The target is a bacterial transcriptional regulator of the MerR family. The site is a long, mostly helical surface, rich in methionine, and a 63-residue minibinder lies along it with two helices.

Target sequence: MANTHKGKPLFMISVVSEMLDIHPQTLRLYEREGLIVPSRTEGNTRLYSEEDIERLRTILSLTRDLGVNLAGVEVILSMRDKMEQMQRVMMEMMNYIQSHMAREAENAKTNSGSSLVRASKGDLVKAED

Starting binder: SKKRAILRGFRRKKARHEATIAELRRMLAELGGEGADAFNRQLDGVADFLDAEERALIAALRQ

Predicted complex (target, then binder):
């Protein structure tokens, strides 16, 4: 009984259980251990997103294919989440700096051709020139 | 073993992050200024985090 809210499907526990060949009690265990956090309806029914399904596939690969116990799964998933967050922050920083450097290089070309145009000093923090 | 494979996987990801940090530091050294110091402090924090997470993983896998 998938609940389709404009654009993104959500899946009930029975559907996820059948889809992934996983007992509902195991899904509840994963939630209790903090490995997955499905959303809830107003009636307190669990709804799993596509992102939740992919996370479950990872948990199953670690347990079934690699024999990692649940404590190890928790460590691996937490590390993965944190590393992904850090990668996003660093990529944003790189994009910001590259944009600033490109602007400084363009300003230098303009200044070498005219004394009336001043190059901006490098400022890497929140520049919206 | 499976534990070694997990640790190797983490170390590969750590190395990729360390390469990104190195590139950012190179770019910041070219630019300089007070803004660069703030970014370098953030990068120091990421480097410390990566080392701390490796230690935690090693400890968890020894169980």
């Amino acid at each position: 009984m998938a609940n389709t809210h404009k654009g993104k499907p959500l899946f009930m526990i029975s559907v996820v259980s059948e889809m992934l060949d996983i007992h509902p009690q195991t899904l509840r265990l994963y939630e209790r251990e903090g490995l997955i956090v499905p959303s809830r309806t107003e009636g307190n029914t669990r709804l799993y997103s596509e992102e939740d399904i992919e996370r479950l596939r990872t948990i199953l690969s670690l347990t079934r294919d690699l024999g990692v116990n649940l404590a190890g799964v928790e460590v691996i998933l937490s590390m993965r989440d944190k590393m992904e967050q850090m990668q996003r922050v660093m990529m944003e920083m790189m994009n910001y700096i590259q944009s600033h450097m490109a602007r400084e290089a363009e300003n230098a070309k303009t200044n070498s051709g005219s004394s009336l145009v001043r190059a901006s000093k490098g400022d890497l923090v929140k520049a919206e020139d | 073993s499976k534990k070694r494979a997990i640790l190797r996987g983490f170390r590969r990801k750590k190395a990729r992050h360390e390469a990104t940090i190195a590139e950012l530091r190179r770019m910041l050294a070219e630019l300089g200024g007070e803004g660069a110091d703030a970014f370098n402090r953030q990068l120091d924090g990421v480097a410390d985090f990566l080392d701390a997470e490796e230690r935690a993983l090693i400890a968890a896998l020894r169980q």

The site runs roughly from L62 to M101 of the target. Each step makes one change to the running best, and only improvements are carried forward. All structures and binding outcomes here are computer predictions, not measurements.

## Step 1: K13F

Does K13F undermine what the starting binder already does well? Yes, predicted binding weakens. In the binder's first helix, K13 only grazes target R80 and M83. The phenylalanine cannot be placed reliably, so the contacts offer no explanation, and the lysine stays.

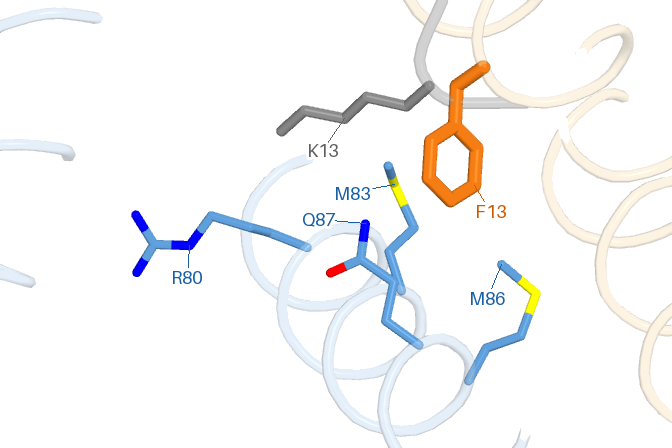
K13F beside target R80 and M83, with the old side chain gray, the new one orange and target residues blue. Throughout, dashed lines are the polar contacts of just the one model drawn; some don't hold up in repeat predictions, and the text doesn't count them.

## Step 2: K2V

Does K2V help or harm binding? Neither, really, in the prediction. Near the start of the first helix, valine rests against target L66 as lysine does, suggesting that either can supply this nonpolar contact. K2 remains.

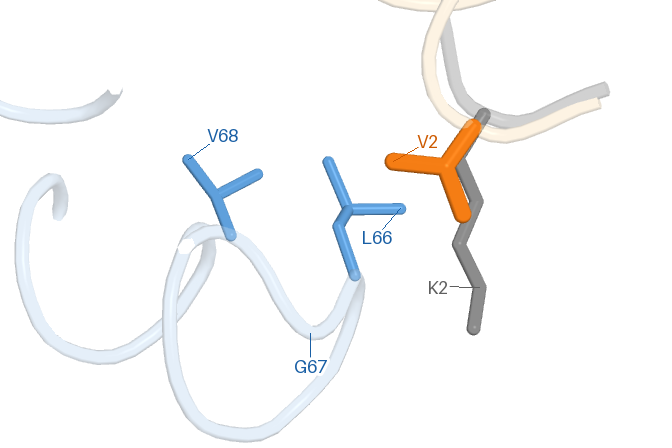
K2V near target L66, G67 and V68.

## Step 3: F39M

What does F39M do to the interaction? It is predicted to tighten it. In the second helix, F39 lies against target M93 and Y96; methionine keeps both and adds I97. A flexible chain probably follows this hydrophobic surface better than a rigid ring does. F39M joins the running best.

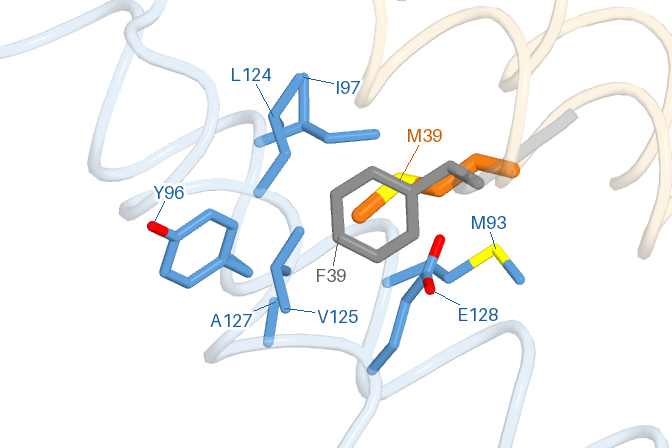
F39M with target M93, Y96 and I97.

## Step 4: L28I

Would you regret ordering L28I? Not really; expected binding is about the same. Both side chains meet target I97 from the first helix, so moving the branch point seems tolerable in this design. L28 stays.

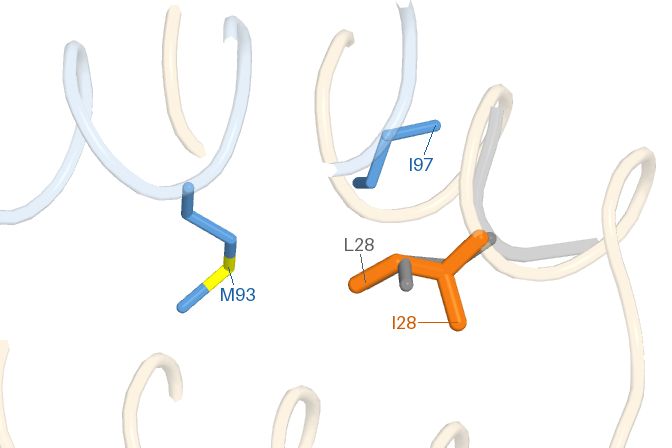
L28I beside target M93 and I97.

## Step 5: M27D

Does M27D damage binding? It doesn't; modelled binding is stable. From the first helix, M27 spreads over target M94, I97, Q98 and M101, whereas the short, charged aspartate reaches only I97. The lost contacts apparently contribute little, but with no gain, M27 remains.

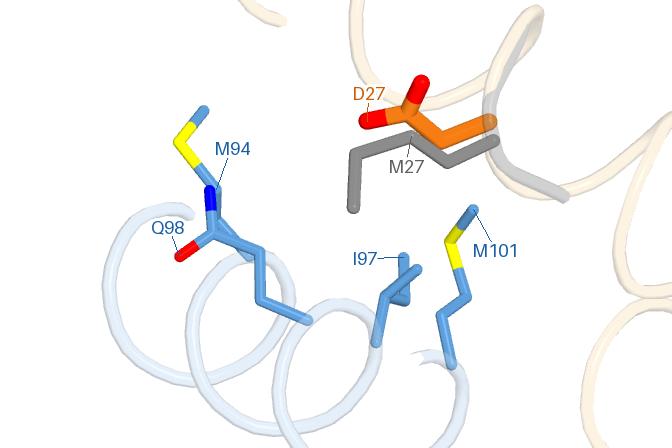
M27D with target M94, I97, Q98 and M101.

## Step 6: Q42M

Does Q42M strengthen, weaken or preserve binding? It weakens it, by this computed estimate. Glutamine and methionine both touch target M93 from the second helix, so the more hydrophobic residue finds no new partner. The contacts leave the decline unexplained, and Q42 stays.

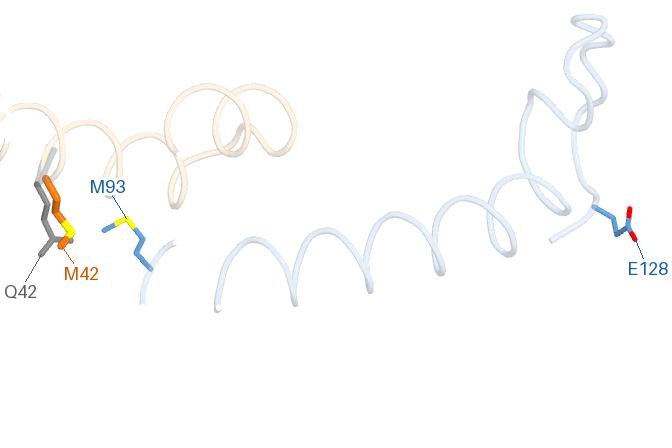
Q42M near target M93 and E128.

## Step 7: V46Y

Does V46Y undermine what the running best does well? No, it builds on it, with a large predicted gain. Midway along the second helix, valine reaches only target M86, while tyrosine covers M86, V89 and M90, probably burying hydrophobic surface that valine leaves open.

Elsewhere, binder K2 gains a salt bridge to target D65, and binder K3 and H17 meet target L66 and M86, respectively. V46Y is carried forward.

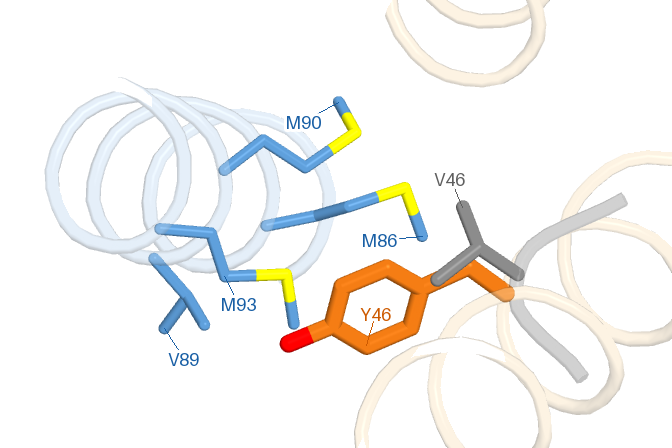
V46Y with target M86, V89 and M90.

## Step 8: L50W

Put plainly, does L50W help or harm? It harms predicted binding severely. L50, in the second helix, sits against target M83 and M86, and tryptophan has the same partners. Binder H17, however, loses its hold on target M83 and hydrogen-bonds to Q87 instead, and binder K2 loses its salt bridge. The bulky ring may be crowding a space that leucine already fills. L50 stays.

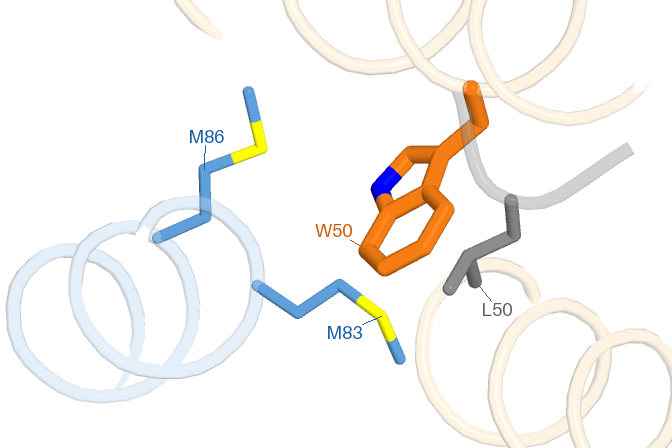
L50W beside target M83 and M86.

## Step 9: H17L

What does H17L do to the interaction? Nothing notable; the modelled interaction holds. In the first helix, H17 hydrogen-bonds to the backbone of target M83 and touches M83, M86, Q87 and M90. Leucine gives up that bond and the M86 contact, suggesting that nonpolar packing can suffice here. H17 remains.

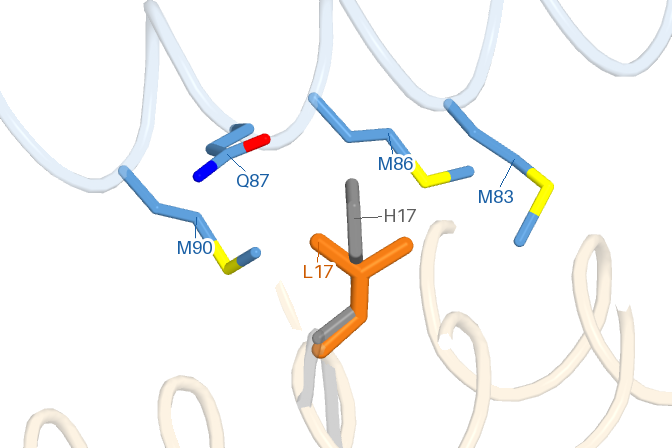
H17L with target M83, M86, Q87 and M90.

## Step 10: L28I again

Would you regret ordering L28I with binder Y46 in place? Probably; predicted binding gets worse. Isoleucine now only brushes target I97, against which leucine sits firmly. Far away, binder K2, K3 and A60 lose contacts while I6 gains one. The same change may therefore seat the binder differently depending on the rest of its sequence. L28 stays.

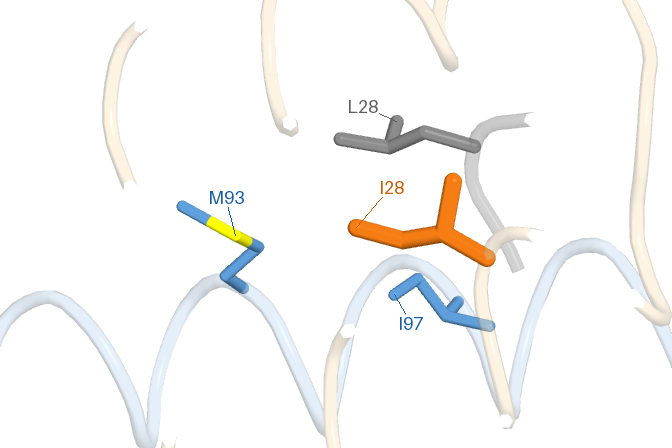
L28I near target M93 and I97.

## Step 11: L57E

Does L57E damage binding? It does; computed binding suffers. Late in the second helix, leucine spans target I76 and M79. Glutamate keeps only I76, and binder F10 also loses target M79 as other contacts rearrange. A charged group likely suits this hydrophobic patch poorly, and L57 is retained.

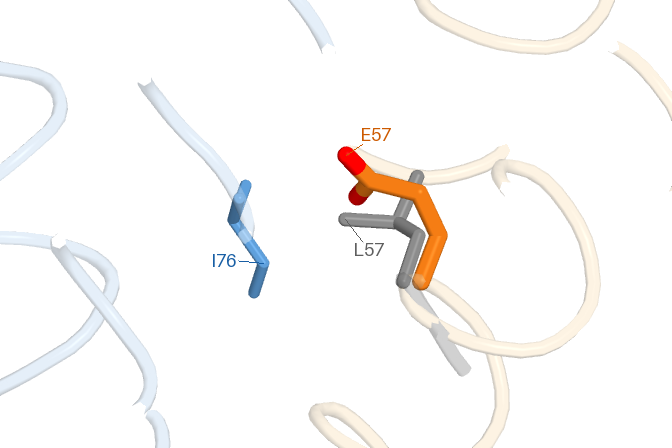
L57E beside target I76, with the old binder laid onto the new pose.

## Step 12: Y46M

Does Y46M strengthen, weaken or preserve binding? It preserves it, by this prediction. Methionine covers target M86, V89 and M90, as tyrosine does. Set beside the result for valine, this suggests that hydrophobic reach matters more than a ring or a hydroxyl. Y46 stays.

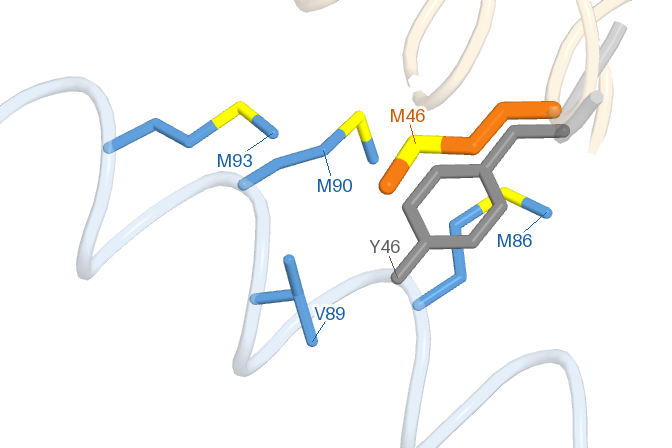
Y46M with target M86, V89 and M90.

## Step 13: A60Y

Does A60Y undermine the running best? No, predicted binding keeps pace. Near the end of the second helix, alanine touches target I76. Tyrosine instead lies on target G72 and hydrogen-bonds to its backbone and to N69. Losses elsewhere, including binder K2's salt bridge, may offset these new bonds. The change is not kept.

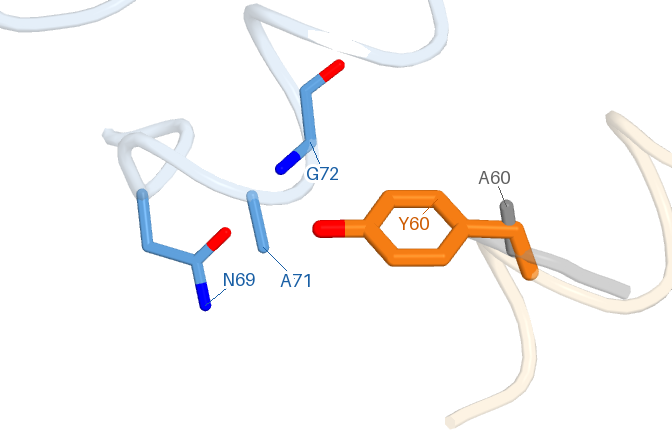
A60Y near target N69 and G72, with the old binder laid onto the new pose.

## Step 14: A60I

Does A60I help or harm? It helps predicted binding. Isoleucine keeps alanine's contact with target I76 and adds V68, G72 and V75. Its branched hydrocarbon seems to fit this nonpolar patch, which alanine underfills and tyrosine largely misses. A60I joins the running best.

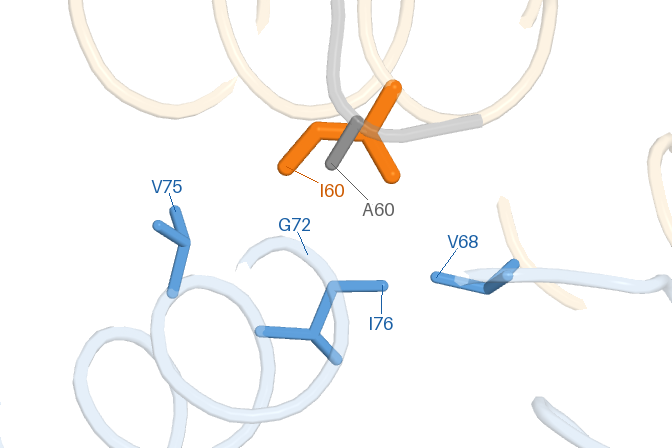
A60I with target V68, G72, V75 and I76.

## Step 15: F49Y

What does F49Y do to the interaction? Very little; it is expected to hold. Either ring lies against target K82 and M86 from the second helix, and the added hydroxyl finds no hydrogen bond to the target. F49 remains.

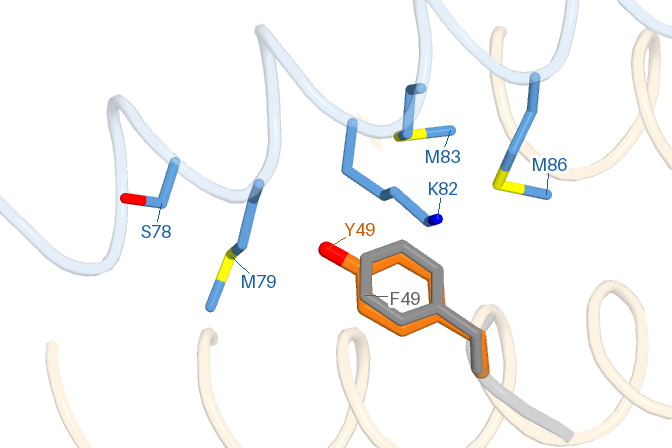
F49Y beside target K82 and M86.

## Step 16: L31S

Is L31S a change you would regret ordering? Not really; predicted binding scarcely moves. At the end of the first helix, leucine touches target I97 and H100, while serine touches only M101. This edge of the interface seems not to need a large hydrophobic residue. L31 stays.

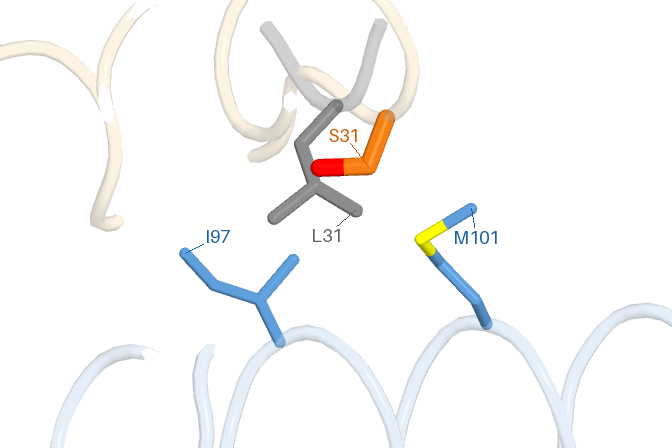
L31S near target I97 and M101, with the old binder laid onto the new pose.

## Step 17: K13F again

Does K13F damage binding in the present running best? It does; modelled binding suffers again. Phenylalanine removes a positive charge close to target R80 and settles against M83, both of which look favorable. Binder L31 loses target I97, but L31S gives up that contact without penalty, so the contacts do not explain the decline. K13 stays.

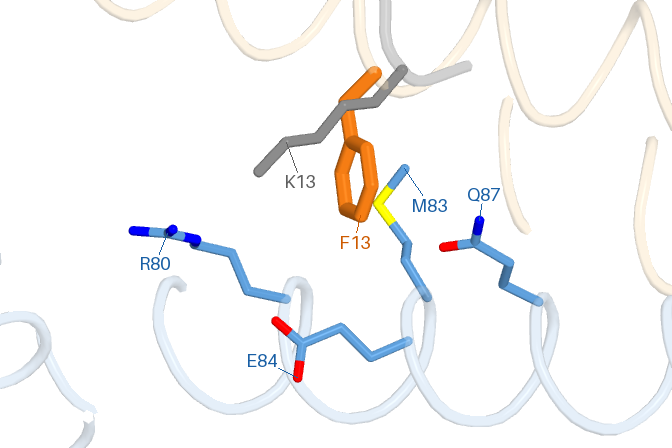
K13F with target R80, M83, E84 and Q87.

## Step 18: E53S

Does E53S strengthen, weaken or preserve binding? It strengthens it, by this computed estimate. In the second helix, both glutamate and serine touch target M79. Binder F49 now reaches that methionine too, although binder L57 leaves it and H17 and L31 also shed contacts. A small, uncharged residue may be easier to accommodate beside its nonpolar chain. E53S is carried forward.

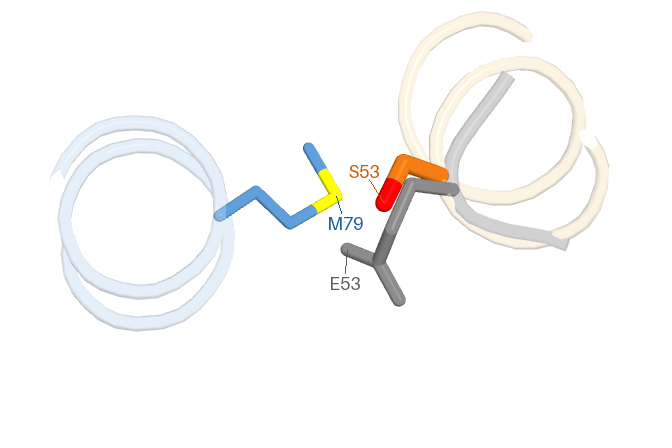
E53S beside target M79.

## Step 19: L31M

Does L31M undermine what the running best does well? No, it keeps pace in the prediction. Leucine now touches only target H100, and methionine adds Y96 and I97. Since serine also makes little difference here, extra contact at this edge appears to count for little. L31 remains.

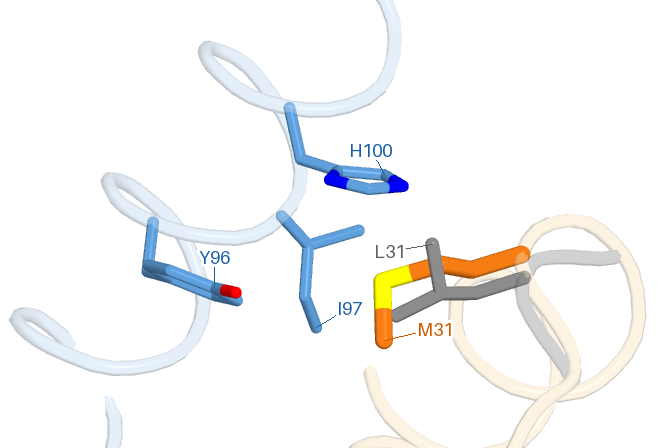
L31M with target Y96, I97 and H100.

## The design and its target

The overall best is F39M+V46Y+E53S+A60I, predicted to bind far better than the start, with a confidently modelled interface.

Final binder: SKKRAILRGFRRKKARHEATIAELRRMLAELGGEGADAMNRQLDGYADFLDASERALIAILRQ

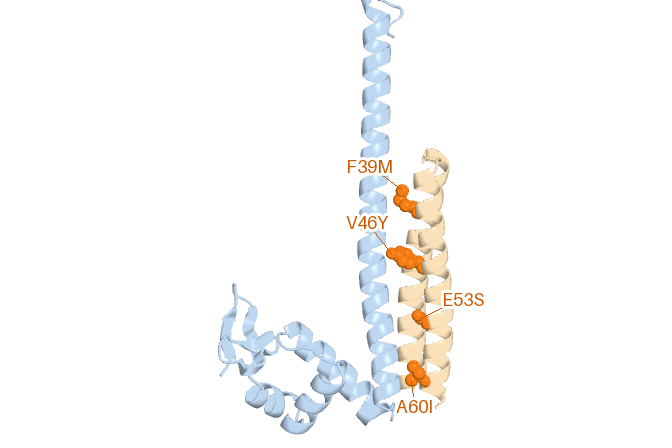
The final complex, with the target pale blue, the binder pale orange and the side chains that differ from the start as orange spheres.

So what does this target want? The predictions favor a well-fitted hydrophobic face along the binder's second helix. Position 46 matters most among the gains, and takes tyrosine or methionine to span target M86, V89 and M90. Flexible methionine suits binder position 39, against target M93, Y96 and I97, while isoleucine suits position 60, against target V68, G72, V75 and I76. Between them, the binder does best with leucines at 50 and 57 and a small, neutral serine at 53.

The first helix adds contacts along the target's methionines and tolerates the substitutions tried at binder positions 2, 17, 27 and 31. The predictions advise against tryptophan's bulk at 50, a negative charge at 57, phenylalanine at 13, methionine at 42 and, once Y46 is present, isoleucine at 28.